Designing a minibinder against a DUF86 domain-containing protein from Clostridia

The binder covers a largely helical face of this protein, rich in charged and polar side chains, along with neighbouring loops that carry tyrosine and tryptophan. It is a minibinder of 89 residues in four helices.

Target sequence: MNKEKIYRQLSLLKKYLKELNSLKNTPFDEFEENSIIRAAAERLLQVAIETVQNIGNHIIASRGYRNPKDYADIFRVLEEEKILPHDFSENLQQMAKFRNRLVHIYWDIDIKKVYDIIQNNLEDFERFAQIIIEEMDKEN

Starting binder sequence: MLTPEEKRKKLLKLLKKVKIANAENLDVRQEEGTITDDSYQYHKDDKEKIEKMIKVAEEGPSSDELEKLLAEAADLFGLSIEELIEILQ

Co-folded model of the target and the binder:
């Protein structure tokens, strides 16, 4: 397992989360009307989710776990291996599906959903990072 | 209520739009410097899936093949089949 790569990705995730947290204080009216803020929020969510997916996929490959069928299945594999609790795995699976919307059908994105994720779900990324740090510490 | 042929045509139109969006997203990500080797692979894999789906949709799929294609597209886009059908309307 390349722990150095995982720690670099965790550092990148921390950077994205700092930027996303700075958007929490934006009132919804301003968020809805400002296309620059909306574009930044959508892109930051996309790359944050992808970073979580990349960390998960690296662990799966390095440990020889079951090969995921799709991006959401990365978290299902981590749940099967007892790295993620069931309820948290389900939350991350939904986030992976939302990332697919951001990439493939961005013209149909509900901006209220983006705002709600920023207000209410950034803790999911922080929780994932903490679980991975603990998991990497166990491998020493 | 869309007929199977209406679903096929609308899905094909959507897939072609998604193909363009995938290419544009990659270009923007490269210019921003937010693309990694892993995320580049995601774009490449998605592009291949989209192109295969376009070919199947163009070839006049049976009703069963169309239902499978709709399910595959919904999965790729992060949608339920119901959400996909709503978008196709």
């Amino acid at each position: 397992m390349n722990k150095e790569k995982i720690y670099r990705q965790l550092s990148l995730l921390k950077k994205y989360l700092k930027e996303l947290n700075s958007l929490k204080n934006t009132p919804f009216d301003e968020f809805e009307e400002n296309s620059i803020i909306r574009a930044a929020a959508e892109r930051l969510l996309q790359v944050a989710i992808e970073t979580v997916q990349n960390i998960g996929n690296h662990i799966i490959a390095s440990r020889g776990y079951r090969n995921p069928k799709d991006y959401a299945d990365i978290f299902r594999v981590l749940e099967e291996e007892k790295i993620l609790p069931h309820d948290f795995s389900e939350n991350l699976q939904q986030m992976a599906k939302f990332r697919n919307r951001l990439v493939h059908i961005y013209w149909d994105i509900d901006i209220k959903k983006v705002y709600d994720i920023i207000q209410n779900n950034l803790e999911d990324f922080e929780r994932f990072a903490q679980i991975i740090i603990e998991e990497m510490d166990k491998e020493n | 209520m869309l007929t199977p042929e209406e679903k096929r045509k609308k899905l094909l139109k959507l897939l072609k739009k998604v193909k363009i969006a995938n290419a544009e997203n990659l270009d923007v990500r490269q210019e921003e410097g937010t693309i990694t080797d892993d995320s580049y692979q995601y774009h490449k894999d998605d592009k291949e899936k989209i192109e295969k789906m376009i070919k199947v949709a163009e070839e006049g799929p049976s009703s069963d093949e169309l239902e499978k294609l709709l399910a595959e597209a919904a999965d790729l886009f992060g949608l339920s089949i119901e959400e996909l059908i709503e978008i196709l309307q």

Nothing here is measured in the lab: the structures are computed, and each effect is called from a model's assessment of the interface.

At the start, binder helix 1 runs along the target's His104, Tyr106 and Trp107 and reaches Arg43, Gln46 and Glu50. Helix 2 meets target Tyr71 and Arg99, while helices 3 and 4 and the loop between them lie against the stretch from target Asn100 to Asp108. Each trial modifies the best design so far and is compared with it.

Following V18S in the first trial, the binder is predicted to bind the target much more strongly. Val18, in helix 1, packs on target His104 and Trp107. Serine gives up the tryptophan but stays against His104 and hydrogen bonds to it, while binder Asn22 and Asn25 gain contacts with target His104 and Val103. A small hydroxyl side chain probably suits the polar histidine ring and lets the helix settle closer. V18S is carried forward.

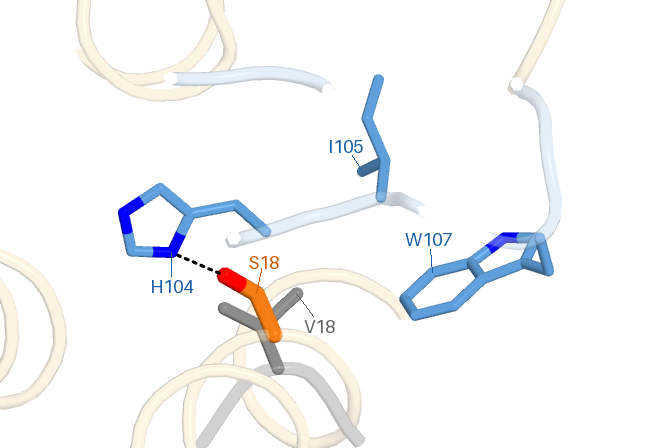
V18S with target His104, Ile105 and Trp107, showing the old side chain in gray, the new one in orange and target residues in blue. The close-ups each come from a single predicted structure, whose polar contacts are dashed; a bond that most other predictions lack is treated as absent in the text.

Predicted binding under D38N, G78S and I87N is severely impaired. Binder position 38, in helix 2, moves from target Asn54 to Asn57. Ser78, in the loop, adds contacts with target Lys97 and Asn100, and Asn87, in helix 4, hydrogen bonds to target Asp108. However, binder Asp46 loses target Tyr71 and its salt bridge to Arg99. That loss may outweigh the new bonds, but it cannot be traced to any one mutation.

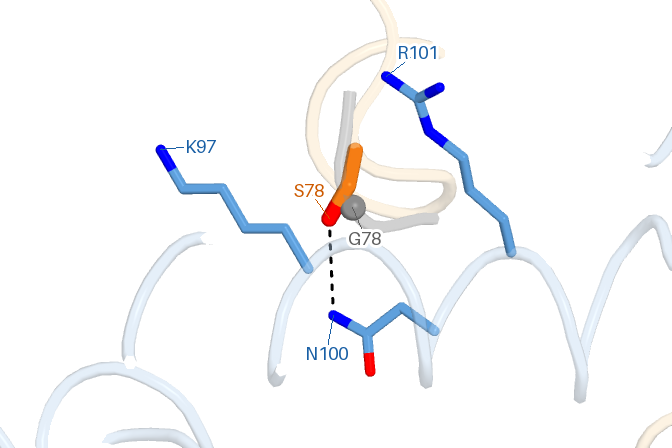
G78S with target Lys97, Asn100 and Arg101.

With E24M, R29F and F77M, modelled binding is badly compromised. In helix 1, position 24 loses its faint contact with target Tyr106, and Phe29 packs on target Arg43 in place of Arg29's salt bridge to Glu50. Binder Glu32 also loses its salt bridge to Arg43. Met77, in helix 3, keeps the phenylalanine's contacts, so the loss of charge pairing along helix 1 is the likelier cause.

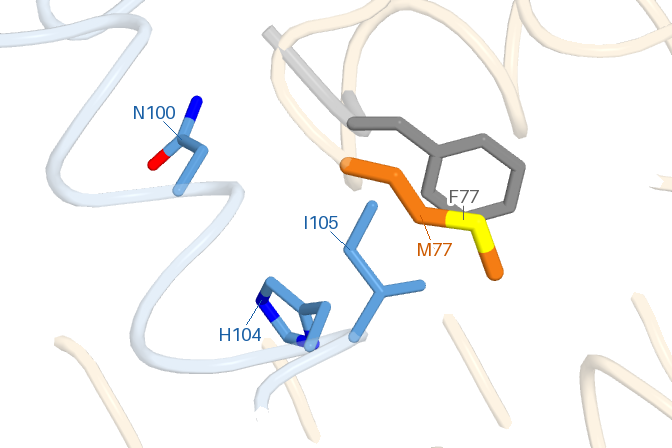
F77M with target Asn100, His104 and Ile105.

The predicted effect of D46V, judged against the best design so far, is a large reduction in binding. Asp46, in helix 2, forms a salt bridge with target Arg99 and hydrogen bonds to Tyr71 and His104. Valine can do neither and only grazes His104, and binder Asp38, Tyr42 and Leu76 lose contacts too. The carboxylate appears to anchor this part of the interface.

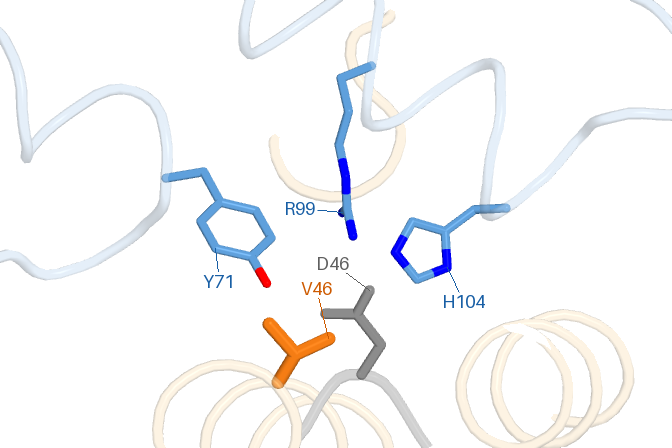
D46V with target Tyr71, Arg99 and His104.

In the L79M variant, the computed interaction is essentially preserved. Leu79, in the loop, packs on target Arg101 and Ile105, whereas methionine keeps only Ile105. The backbone hydrogen bond from binder Phe77 to target Arg101 also goes. A similar nonpolar side chain seems adequate here, but with no gain, leucine stays.

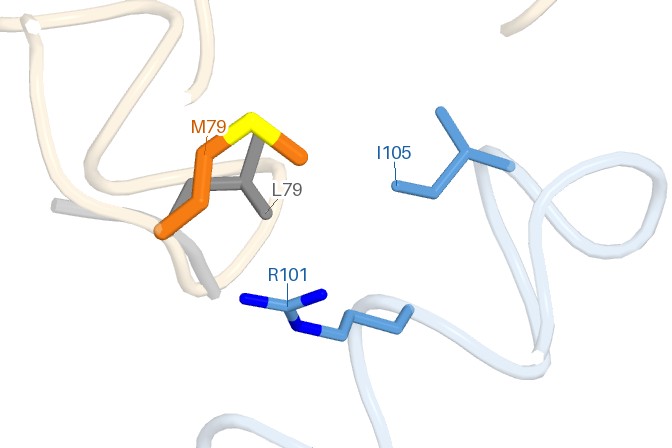
L79M with target Arg101 and Ile105.

Following I50L, F77M and I87R, the binder is expected to bind more strongly. Position 50, in helix 2, only brushes target His104 before and after. Met77 retains packing on target Ile105 but drops His104 and the backbone bond to Arg101, a bond that reappears in later models. Arg87 adds a salt bridge to target Asp108, where isoleucine only packs, despite lying near the like charge of target Arg101. Binder Asp75 gains a backbone hydrogen bond to target Asn100. The salt bridge is a plausible contributor, though no mutation is isolated. All three are carried forward.

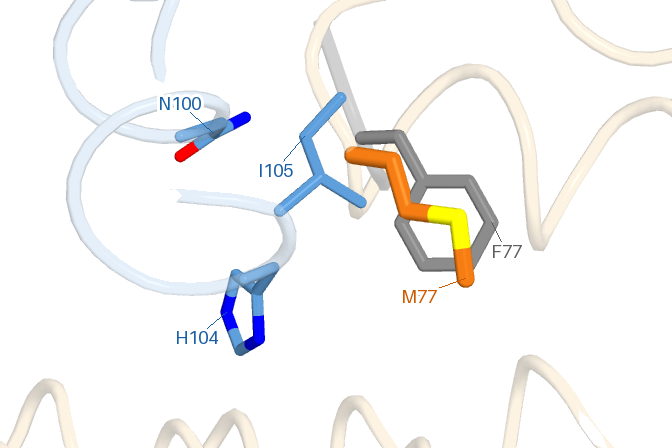
F77M with target Asn100, His104 and Ile105.

Modelled binding under N22H, L76H and R87V is greatly impaired. The histidines at 22 in helix 1 and 76 in helix 3 pack on target His104, as their predecessors do. Val87 loses the salt bridge and hardly reaches target Asp108, and binder Ala21, Tyr42 and Asp46 each shed a contact. The missing charge pair and crowding around His104 could both be responsible.

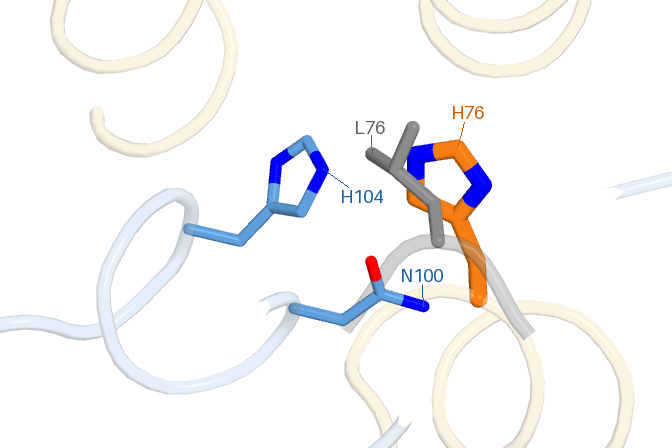
L76H with target Asn100 and His104.

If S39Q were made, the model suggests that binding would be compromised. Ser39, in helix 2, sits at the edge of contact with target Glu50. The longer glutamine packs against it, while binder Tyr42 loses a hydrogen bond to target Gln53. The extra length may disturb neighbouring contacts, and serine stays.

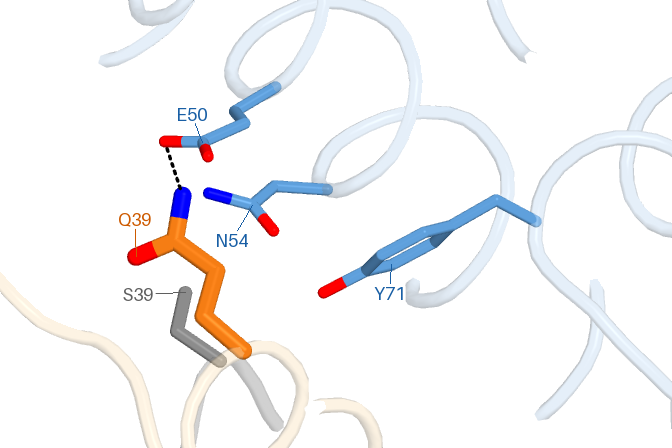
S39Q with target Glu50, Asn54 and Tyr71, the old binder laid onto the new pose.

The computed effect of Y42M on binding is an improvement. Tyr42, in helix 2, packs on target Glu50, Tyr71 and Arg99 and hydrogen bonds to Gln53 and Asn54. Methionine keeps the first group and lets go of the second. The hydrogen bond to target Tyr71 passes from binder Asp46 to Asp45, and binder Asp75 stops packing on the like-charged target Asp70. A flexible side chain may fit better than the rigid ring, even at the cost of hydrogen bonds. Y42M is carried forward.

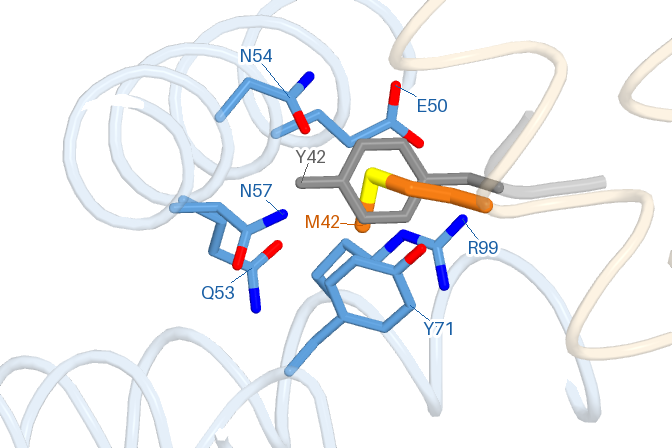
Y42M with target Glu50, Gln53, Asn54, Tyr71 and Arg99.

In the D46E variant, the predicted interaction is about the same. Glutamate reproduces the aspartate's salt bridge to target Arg99 and its hydrogen bond and packing with His104. Set beside D46V, this suggests that the carboxylate matters more than its exact reach. Asp46 is retained.

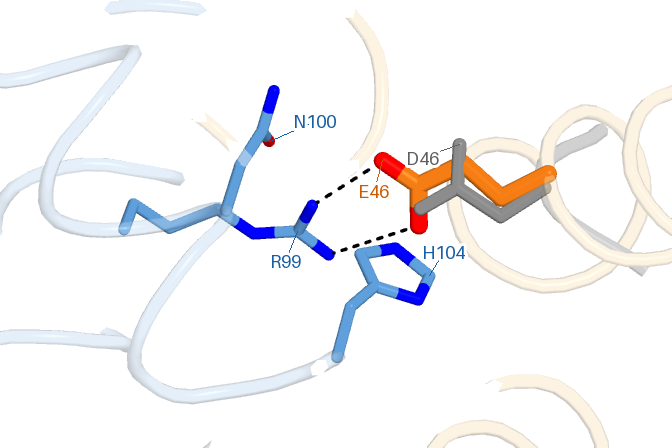
D46E with target Arg99, Asn100 and His104.

Following L76E, the binder is predicted to bind more weakly. Leu76 packs on target His104 and bonds through its backbone to Asn100. Glutamate keeps that bond and adds another to Asn100, but leaves His104 and brings a negative charge near target Asp70. Binder Ser18 also loses its hydrogen bond to His104. Repulsion and lost packing probably outweigh the gains.

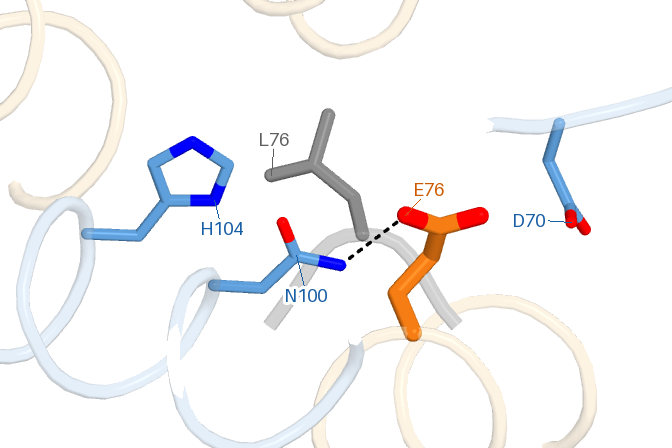
L76E with target Asp70, Asn100 and His104.

Expected binding under G78Y is heavily impaired. Tyrosine keeps the backbone hydrogen bond from Gly78 to target Arg101 and adds packing on Lys97, while binder Asp75 loses its backbone bond to target Asn100. These small changes hardly explain so large a drop. The loop may need a backbone shape that glycine adopts most easily, which would also fit the earlier trial containing G78S.

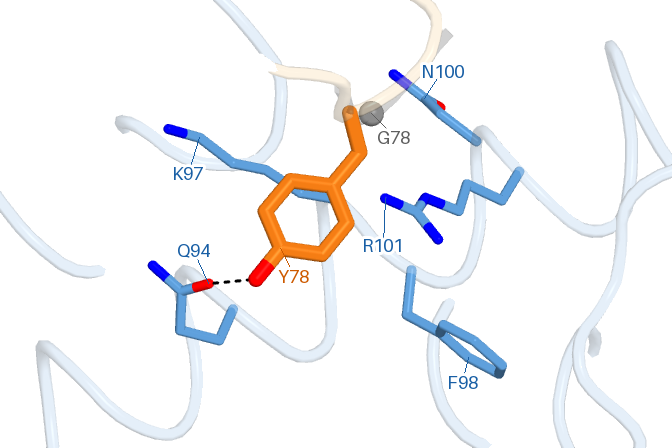
G78Y with target Lys97, Phe98, Asn100 and Arg101.

With K17L, E32Q and L76H, binding would be seriously compromised, according to the model. Leu17, in helix 1, packs on target Trp107 as lysine does. Gln32 reduces the salt bridge with target Arg43 to a neutral hydrogen bond. His76 adds a hydrogen bond to target His104, but binder Ser18 stops packing there and binder Asp75 loses its bond to target Asn100. Both L76H variants fare poorly, though each also removes a salt bridge, so the cause remains open.

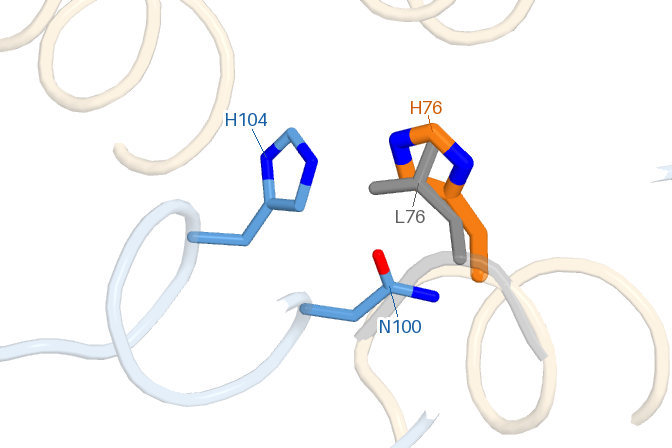
L76H with target Asn100 and His104.

The modelled effect of K17Y, S18L and D38Y on binding is a reduction. Tyr17 still packs on target Trp107, but Leu18 cannot hydrogen bond to His104. Tyr38 trades a salt bridge with target Lys5 and a hydrogen bond with Gln9 for packing around Gln53, Asn54 and Asn57. Binder Leu14 and Ala21 lose their contacts with the target's aromatic residues. Added bulk seems a poor substitute for the polar bonds, though the separate effects are unknown.

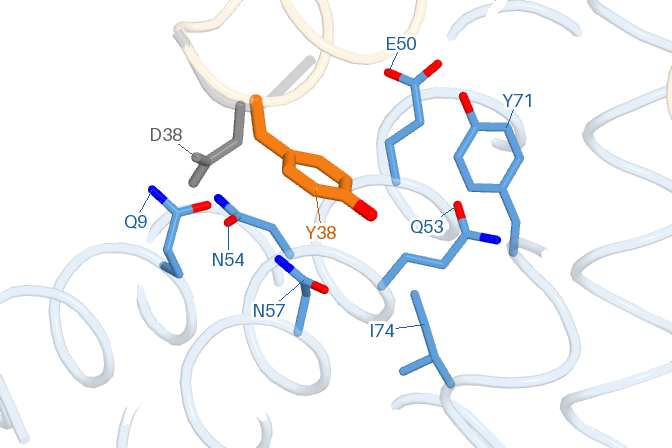
D38Y with target Gln9, Gln53, Asn54 and Asn57.

In the variant with A21L, E24D and L76P, the predicted interaction is drastically weakened. Beforehand, Ala21 in helix 1 fits against target His104 and Tyr106, Glu24 skims Tyr106, and Leu76 meets Asn100 and His104. The model cannot place the variant reliably, so its contacts are unknown. Leucine may be too large at 21, and proline could distort helix 3.

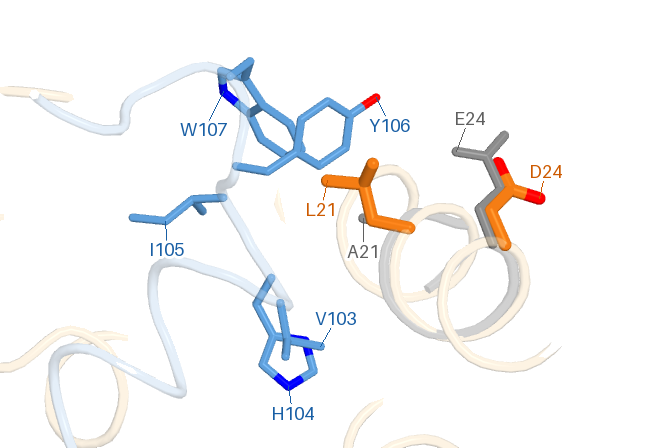
A21L and E24D with target His104, Ile105 and Tyr106, the variant laid onto the earlier design's pose.

Following N22R, M77K and E83F, the binder is expected to bind far more weakly. Again, no dependable arrangement of the complex emerges. The mutations put positive charges where Asn22 packs on target Val103 and His104 and where Met77 packs on Ile105. They also remove the helix 4 carboxylate that pairs with target Arg101. Any of these could be costly.

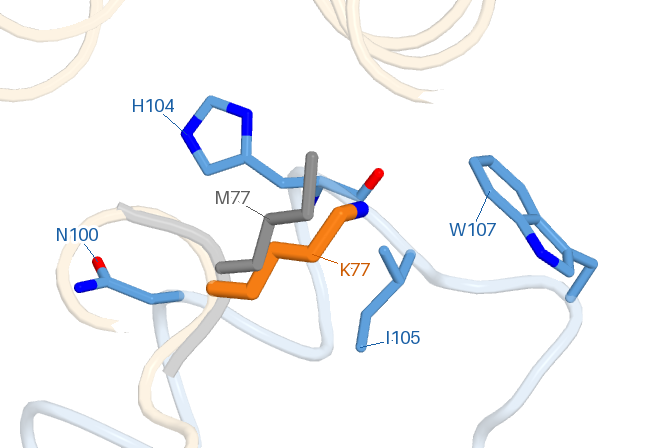
M77K with target Asn100, His104, Ile105 and Trp107, the variant laid onto the earlier design's pose.

Computed binding under N22Y is sharply impaired. Tyrosine stays on target His104 and hydrogen bonds to it, but gives up Val103. Binder Ser18 loses its own hydrogen bond to His104, Ala21 loses its packing there, and binder Asn25 releases target Gln46. The large ring probably pushes helix 1 out of its close fit, which new contacts on helix 2 do not offset.

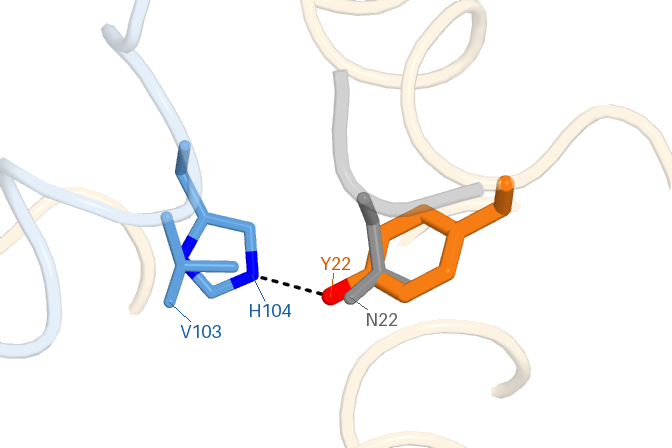
N22Y with target Val103 and His104, the old binder laid onto the new pose.

If A21E, M77S and R87E were made, predicted binding would be severely compromised. Glu21 moves from target His104 and Tyr106 to Ile105. Ser77 leaves target Arg101 and Ile105 for Tyr106 and Trp107, and Glu87 abandons target Asp108 for Trp107. Binder Leu14, Lys17 and Ser18 now meet target Tyr106. The binder seems to have slid along the target loop, perhaps partly because Glu87 would repel Asp108.

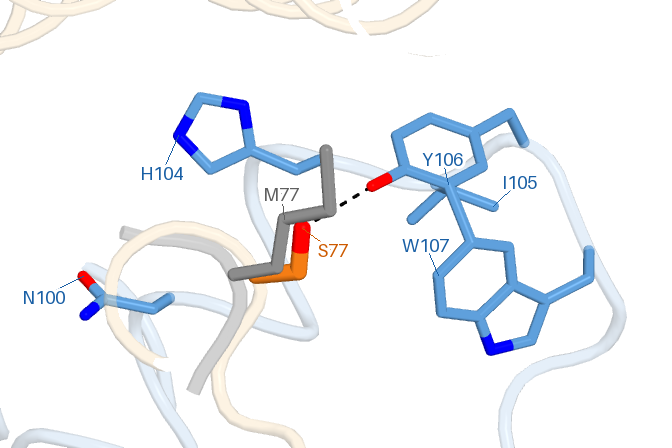
M77S with target His104, Ile105, Tyr106 and Trp107.

The best design overall is the one reached with Y42M, which also carries V18S, I50L, F77M and I87R. It is predicted to bind much better than the starting design, and its interface is modelled with confidence.

Final binder sequence: MLTPEEKRKKLLKLLKKSKIANAENLDVRQEEGTITDDSYQMHKDDKEKLEKMIKVAEEGPSSDELEKLLAEAADLMGLSIEELIERLQ

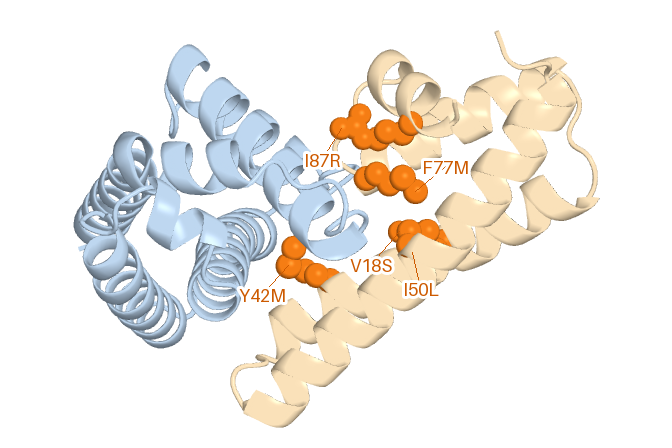
The final complex, with the target in pale blue, the binder in pale orange and the side chains that differ from the start as orange spheres.

The predictions favor a binder that fits closely around target His104. That means a small hydrogen-bonding serine at binder position 18, a compact asparagine at 22, leucine at 76, and an aspartate or glutamate at 46 that also pairs with target Arg99. Methionine is preferred to tyrosine at 42, with serine at 39 and glycine at 78. Leucine or methionine serves at 79, against target Ile105.

With less certainty, because the evidence comes from combined mutations, they favor alanine at 21, methionine at 77 and complementary charges around the rim: binder Arg29 with target Glu50, Glu32 with Arg43, Asp38 with Lys5, Glu83 with Arg101, and Arg87 with Asp108. They argue against large rings at 22 or 78, a nonpolar residue at 46, and an acid at 76 near target Asp70. A new contact is of little predicted value on this surface if it displaces the bonds around it.